Designing a nanobody against a Perkinsus olseni dehydratase

The starting design is a nanobody that rests all three CDR loops on a patch of helices and loops in its target, the very-long-chain (3R)-3-hydroxyacyl-CoA dehydratase of Perkinsus olseni.

Target sequence: MALRVSKATQSRWSTSRQMAKPIVRYYLTLYNTVQGLGWAYILHTTLGSPLFTVSPKVLTAMYLFQGLAVLEVLNAAAGIVRSNLLTTIVQVFFRDQVLYLLYRCHSTGIESHGLLPMALAWSLAETIRYPYLALHMSRRAPPALTWLRYSSFLVLYPLGVYGEMRVIYDVLPVVERDHILSVAMPNAFNFSFNYAAFLKFLLFSYPLGLLLQYKHMLRQRARHLGTPTRRH

Starting nanobody: QVQLVESGGGLVQAEGSLRLSCLVSGDADDYYYAGWYRQAPGKQREFVARINMFGRIVYADSVRGRFTISKDNSKKTLYLQMGSLQPEDTAVYYCRLKRYRGYWGQGTQVTVSS

Predicted starting complex, target first:
């Protein structure tokens, strides 16, 4: 007696070909365009700043436009974009976590050596990604932009990871001292949580996460560019 | 370039009050924080009050409830309202503004007599 996995597969293929409704498409194009302009402003202003500094205007803009990225979680949850909800949640809230830590530590006069690399990596990557997404909806993404979308991570992911790790490292003593986001027992759910320990675990995990994401993006690059990686 | 000019210091009796002003000249529309520090004779300069780029205010424990920091963006002026002054508040008070680098004013003397 054979176990039969019915995929019901032939009737399901038609749903992947449905076009987005015009109003959803306008919304997504507007969102990606606004985000693209915001991150371009961040990049431009960062490049014009004195070496080894990030202006308060840049940091304020990063809070604004990264804060607006919560809409990407909502878009995934509503099913109007083809993206994994859990992956989107993790990506958005990892960045929001780093910015929250900077927010908490500004009152202590913190100076993090990770802020400039992070601002450069994020703004460069998003200045490429958001215009690509906006133009890709109407199949008007130029070949150069597509190449940048699937090639810039080669430099920007290591740079961004370094910046993020450095920020977390620089704020960690303050998180430990002030018990930021930590939960102690007793409480209604009978558990405890040490956020500083979680951040230490994240720091150990960042190199592995970078490697996995780097391999994923190399596969995406091969798919979208159709370029053999090595030929004679 | 940014320059900071303090004013409003002087001699006052214990339990009195003073209002310090810090006029900010130059391009200082954005900053990480602005605040007040003080240095008593023979002591290290210490934090008094700070307002950050989001409007959050922090006071030193020794002045909480007695001092109030505020700013007036139209006049480009940072204020420190000091009340219930005690002789131990005697110090040179400095205005600080942090942008790319930190800027200090020249300081203004506050003396509280018993």
């Amino acid at each position: 007696m054979a176990l039969r996995v019915s995929k019901a597969t032939q009737s399901r293929w038609s749903t992947s070909r449905q076009m987005a409704k015009p109003i959803v498409r306008y919304y997504l194009t507007l969102y990606n365009t606004v985000q693209g302009l915001g991150w371009a402003y961040i990049l431009h202003t960062t490049l014009g700043s004195p070496l080894f500094t990030v202006s308060p205007k840049v940091l304020t803009a990063m809070y604004l436009f990264q804060g607006l990225a919560v809409l990407e979680v909502l878009n995934a949850a509503a099913g109007i974009v083809r993206s994994n909800l859990l992956t989107t949640i993790v990506q958005v809230f990892f960045r929001d976590q780093v910015l929250y830590l900077l927010y908490r530590c500004h009152s202590t006069g913190i100076e993090s050596h990770g802020l400039l690399p992070m601002a450069l990596a994020w703004s460069l990557a998003e200045t490429i990604r958001y215009p690509y997404l906006a133009l890709h909806m109407s199949r008007r993404a130029p070949p150069a932009l597509t190449w940048l979308r699937y090639s810039s991570f080669l430099v920007l992911y290591p740079l961004g990871v370094y910046g993020e790790m450095r920020v977390i490292y620089d704020v960690l003593p303050v998180v430990e001292r002030d018990h930021i986001l930590s939960v102690a027992m007793p409480n209604a759910f009978n558990f405890s949580f040490n956020y500083a320990a979680f951040l230490k675990f994240l720091l150990f995990s960042y190199p592995l996460g970078l490697l996995l994401q780097y391999k994923h993006m190399l596969r995406q690059r091969a798919r979208h560019l159709g370029t053999p990686t090595r030929r004679h | 370039q940014v320059q900071l000019v303090e004013s409003g210091g002087g001699l006052v009796q214990a339990e009195g009050s003073l209002r310090l002003s810090c006029l900010v000249s130059g391009d200082a529309d954005d900053y990480y924080y602005a605040g007040w520090y003080r240095q008593a004779p023979g002591k290290q300069r210490e934090f008094v009050a700070r307002i950050n780029m989001f409007g959050r205010i922090v006071y030193a424990d020794s002045v909480r409830g007695r001092f109030t920091i505020s700013k007036d963006n139209s006049k480009k002026t940072l204020y420190l309202q000091m009340g219930s002054l005690q002789p131990e508040d005697t110090a040179v008070y400095y205005c600080r503004l942090k942008r790319y680098r930190g800027y200090w004013g020249q300081g203004t003397q506050v003396t509280v007599s018993s």

Numbering is sequential along each chain, without an antibody scheme. CDR1 sets Y32 among target P56, L59 and H106, CDR2 lays F54 against target Y63 and Y103, and CDR3 pairs K98 with target E111. Every structure and every shift in binding here is a computed prediction, unchecked by experiment.

1. What does Y32M+Y33D+R50Y do, given that Y32 and R50 hydrogen-bond to the target backbone at V54 and S107, and Y33 lies against target G109? The mutant scores below the starting design. It has no reliable pose, so lost hydrogen bonds are only a possible cause.

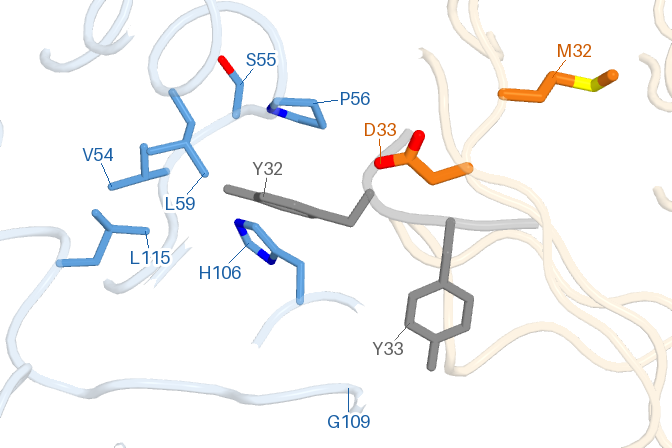
Y32M and Y33D overlaid on the earlier pose near target V54, H106 and G109, with old side chains gray, new ones orange and target residues blue. Dashes in these pictures mark polar contacts in a single prediction; the description keeps to bonds found in a majority of the models.

2. How does Y32M+R56V fare, replacing the same tyrosine along with an arginine that hydrogen-bonds to target Y103? The pair is predicted to destabilize the complex. The pose is again uncertain, and suspicion falls on the shared Y32M, though neither mutant isolates it.

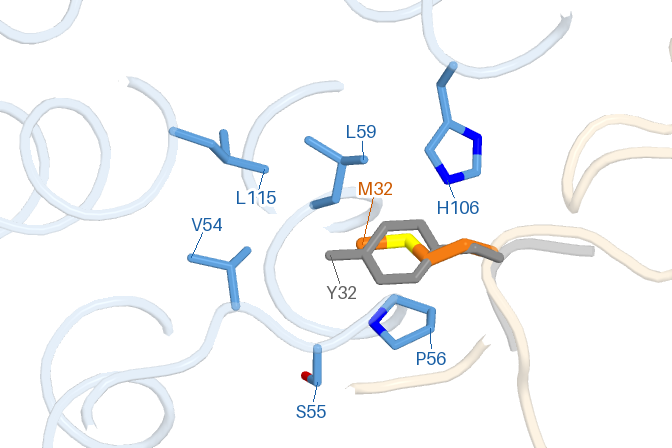
Y32M beside target V54, P56, L59 and H106.

3. Does N52D matter, when N52 in CDR2 has no consistent target contact? It scores above the start and becomes the running best. D52 grazes target H106 and S107, binder R56 gains a hydrogen bond to the backbone of target Y103, and binder M53 leaves target L59 and T60. The carboxylate may help indirectly by repositioning CDR2.

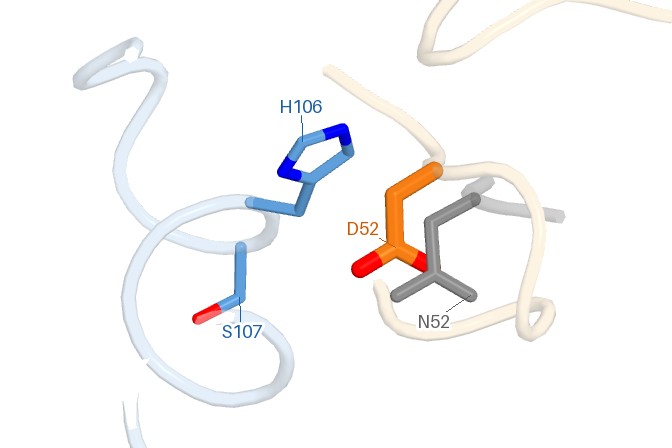
N52D near target H106 and S107.

4. What follows from Y32S+R56W+K98R, where the old residues bond to the backbone of target V54 and Y103 and form a salt bridge with target E111? The mutant scores far below the running best. No dependable pose emerges, though serine plausibly leaves a gap where the tyrosine ring sits.

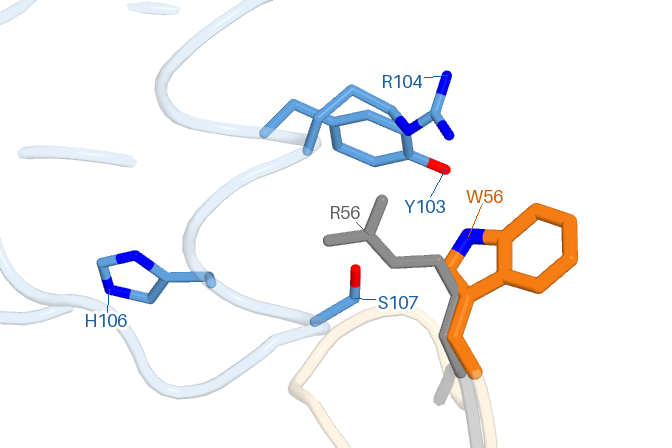
R56W overlaid on the earlier pose near target Y103, R104, H106 and S107.

5. And Y31D, at a CDR1 tyrosine that only brushes target P56? This edit is predicted to destabilize the complex greatly, and the nanobody cannot be placed with confidence. So light a contact does not explain the result; perhaps the ring supports the loop's shape.

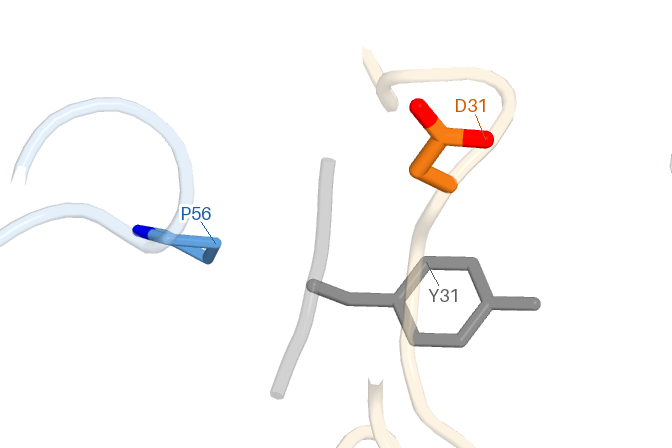
Y31D overlaid on the earlier pose beside target P56.

6. What about V58T+K98Y, with V58 skimming target S107 and K98 salt-bridged to target E111? Predicted to stabilize the complex, both edits are kept. The T58 hydroxyl can hydrogen-bond to the backbone of target S107, and Y98 rests on target E111. Binder Y33 gains hydrogen bonds to target G109 and E111, so new polar contacts may outweigh the loss of the lysine.

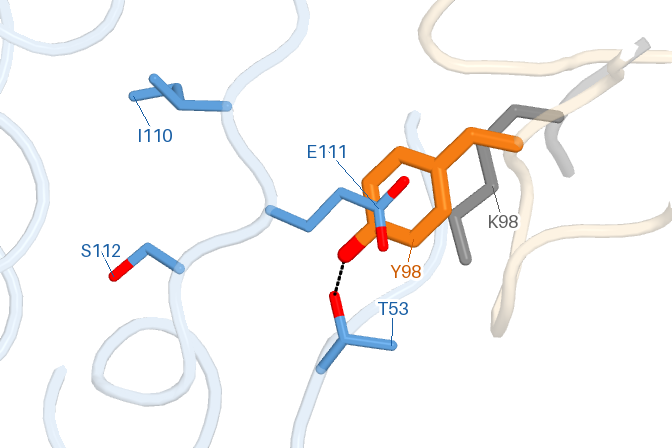
K98Y among target T53, I110, E111 and S112.

7. How does Y32N+Y33L+Y98N compare, replacing rings that touch target P56, L59, H106, L115, G109 and E111? It scores far below the running best. N32 keeps the backbone bond to target V54 and adds a bond to target T53, but lies against only target P56. L33 and N98 still make contact, though position 33 loses its hydrogen bonds. Lost aromatic packing is a likely cost.

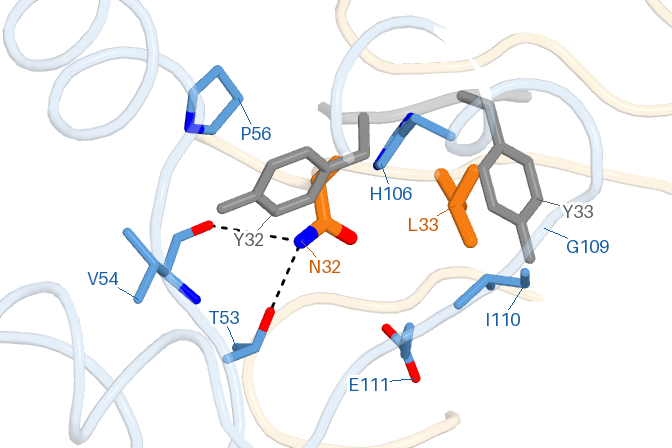
Y32N and Y33L with target T53, V54, P56, H106, G109 and E111.

8. What comes of A28I+Y33F+Y100E, where A28 has no steady contact, Y33 bonds to target G109 and E111, and Y100 covers target T53 to S55? The mutant scores above the running best and replaces it. I28 stays off the target, F33 meets target H106 and G109, and E100 just reaches target T53. Binder R96 and Y98 gain bonds to the target backbone at G109 and S112, possibly compensating for the missing hydroxyl.

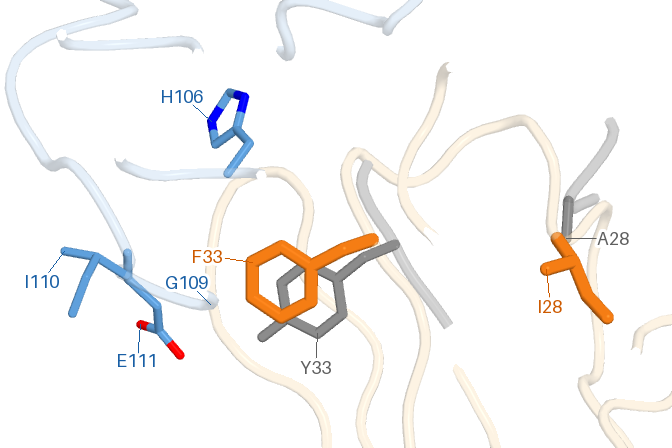
Y33F and A28I, shown with target H106, G109 and E111.

9. What if F33Y+E100Y restores both tyrosines, with F33 now against target H106 and G109 and E100 near target T53? The reversal is predicted to destabilize the complex. Y33 regains its bonds and Y100 touches target L51 and T53, but binder R96 loses its bond to target G109 and binder Y98 leaves target H106. Y33 may compete with R96, and A28I alone seems insufficient for the previous gain.

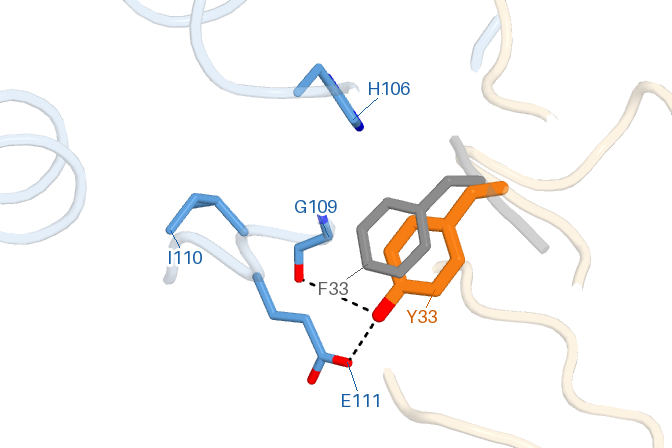
F33Y beside target H106, G109 and E111.

10. Where does D52N+G102K land, given that D52 lightly touches target Y103, H106 and S107 and the G102 backbone bonds to target E111? It scores far below the running best. N52 bonds to the backbone of target H106, while K102 touches target E111 without the former bond. Undoing N52D probably contributes, and lysine may disturb CDR3, where R96 and Y98 both lose contacts.

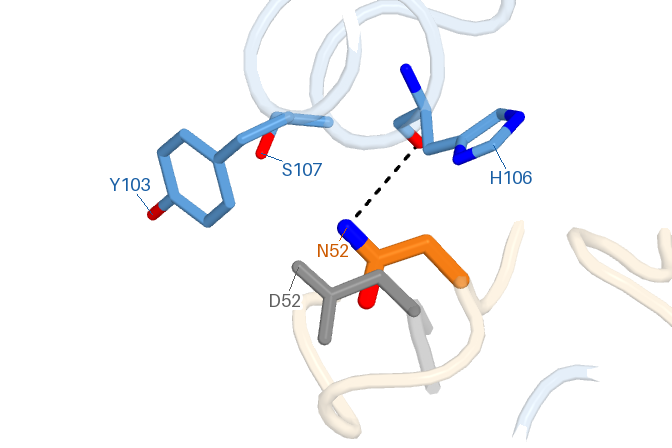
D52N near target Y103, H106 and S107.

11. What is the effect of A34I+R56V+T58Q, when A34 makes no steady contact and R56 and T58 now only graze target Y103 and S107? The trio is predicted to stabilize the complex and is carried forward. I34 stays off the target, V56 brushes target Y103, and Q58 skims target S107 and T108. Binder D52 gains a hydrogen bond to target Y103, which may explain the gain, but no single edit can be credited.

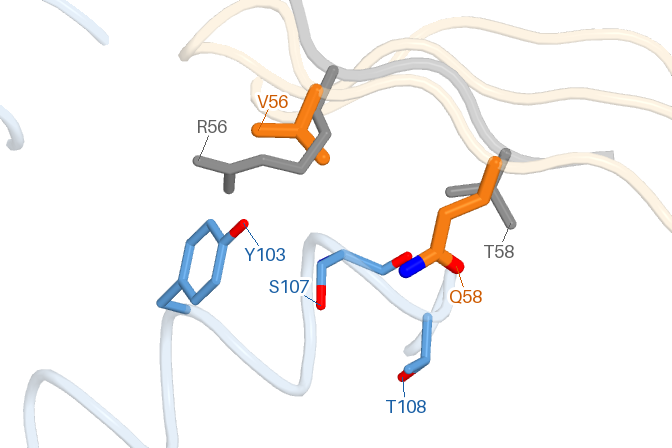
R56V and T58Q by target Y103, S107 and T108.

12. How does Y98T do, given that Y98 lies against target H106 and E111 and bonds to the backbone of target S112? This single edit scores far below the running best. T98 touches target H106 and G109, and binder R50 loses target T108. Threonine is probably too short to span the tyrosine's site.

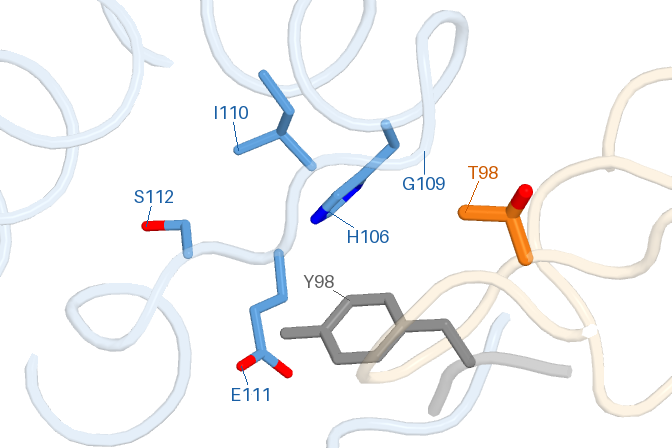
Y98T among target H106, G109, E111 and S112.

13. What of F54L+Y98L+G102L, which changes that tyrosine, the ring on target Y63 and Y103, and the glycine bonded to target E111? The prediction is a strongly destabilized complex. L54 retains only target Y103, L98 meets target H106 and G109 with no hydrogen bond, and L102 loses steady contact. Hydrophobicity alone apparently cannot replace these shapes and bonds.

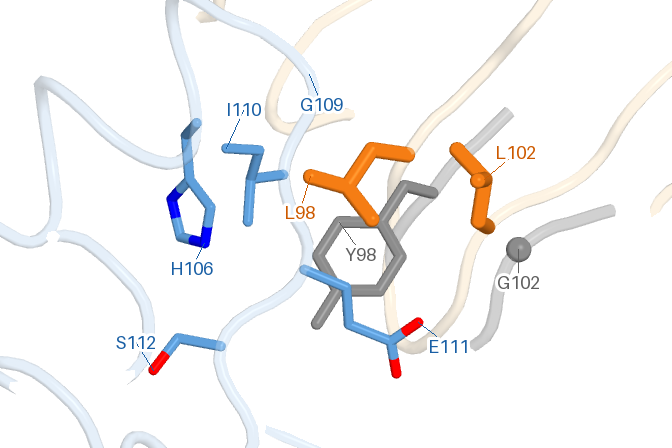
Y98L and G102L with target H106, G109, E111 and S112.

14. Does D30V+Q58S change anything, with D30 brushing target S55 and P56, and Q58 brushing target S107 and T108? The mutant scores far below the running best. V30 and S58 graze only target P56 and S107, and binder D52 loses its bond to target Y103. That loss may matter, but the contacts hardly explain so large a drop.

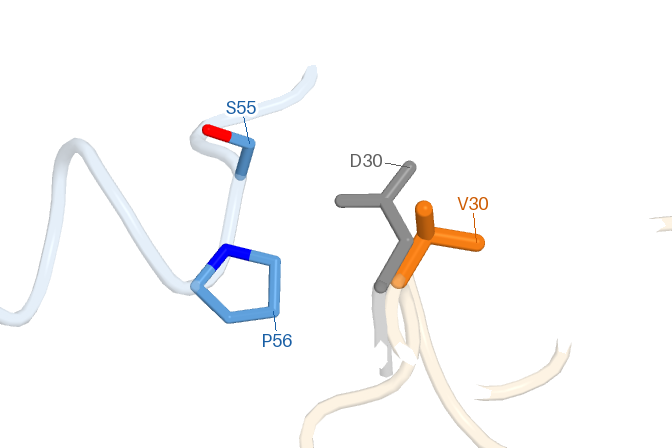
D30V near target S55 and P56.

15. What happens with D30W+D52Q+F54I, where D30 is near target P56, D52 bonds to target Y103 and F54 rests on target Y63 and Y103? Together the edits are predicted to destabilize the complex severely. Without a trustworthy pose, disrupted contacts at target Y103 remain a guess.

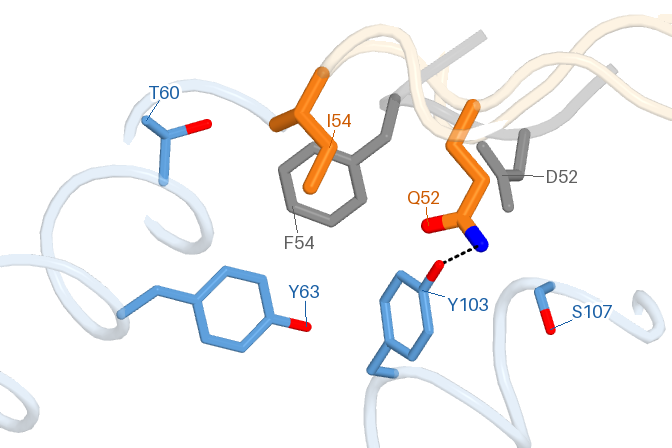
F54I and D52Q with target T60, Y63, Y103 and S107.

16. And D30M+F54I+R99Y, which revisits two of those positions and replaces an arginine lying on target T53? It scores far below the running best, with no settled pose. Every mutant lacking F54 fares badly, suggesting that its ring suits the target's tyrosines, although other edits always accompany its loss.

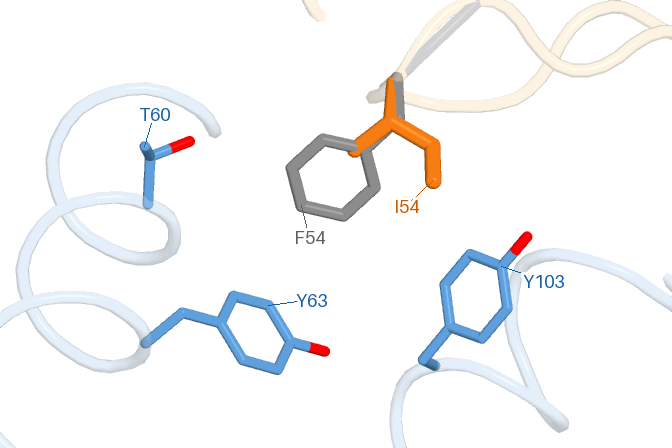
F54I overlaid on the earlier pose by target T60, Y63 and Y103.

17. How does D52I+M53W+V56L turn out, when D52 bonds to target Y103, M53 touches target P56 and L59, and V56 grazes target Y103? It is predicted to destabilize the complex sharply. W53 adds contacts with target Y63 and H106 and a hydrogen bond to target T60, while L56 changes little. I52 rests on target S107 and cannot make the aspartate's bond, a loss that may outweigh the added contacts.

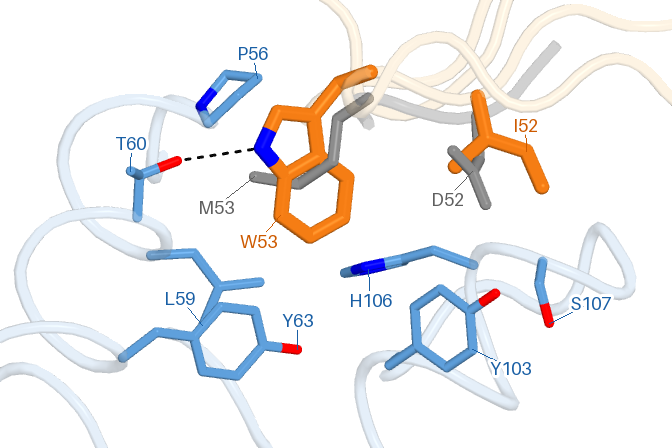
M53W and D52I among target P56, T60, Y63, Y103 and S107.

The best design overall is mutant 11, which carries A28I+Y33F+A34I+N52D+R56V+V58Q+K98Y+Y100E and scores far above the start, with a confidently modelled interface.

Final nanobody: QVQLVESGGGLVQAEGSLRLSCLVSGDIDDYYFIGWYRQAPGKQREFVARIDMFGVIQYADSVRGRFTISKDNSKKTLYLQMGSLQPEDTAVYYCRLYRERGYWGQGTQVTVSS

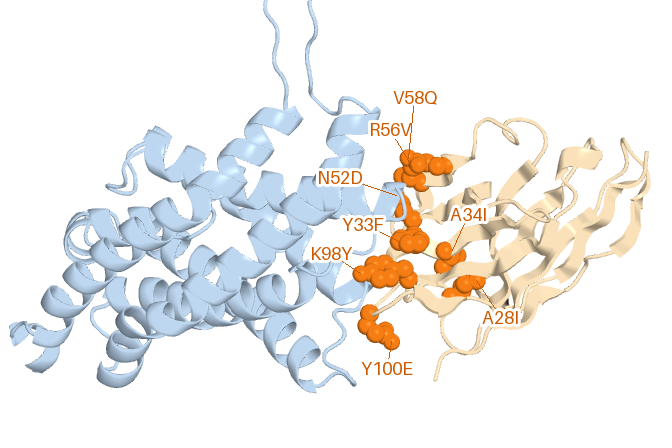
The final complex, with the target pale blue, the binder pale orange and side chains that differ from the start as orange spheres.

Against this target, the predictions favor aromatic side chains at binder positions 32, 33, 54 and 98. Y32 sits among target P56, L59, H106 and L115 and bonds to the backbone of target V54. F33 covers target H106 and G109, F54 meets target Y63 and Y103, and Y98 spans target H106, E111 and S112. Of these, only Y98 is tested alone.

Around the rings, they favor polar contacts: binder D52 to target Y103, binder R50 to the backbone of target S107 and T108, and binder R96 and the G102 backbone to target E111. They also favor keeping binder Y31, and less certainly D30 and Q58, despite their light contacts. They argue against swapping the rings for smaller side chains, replacing D52 or adding bulk at position 102, and extra contacts alone do not ensure better predicted binding.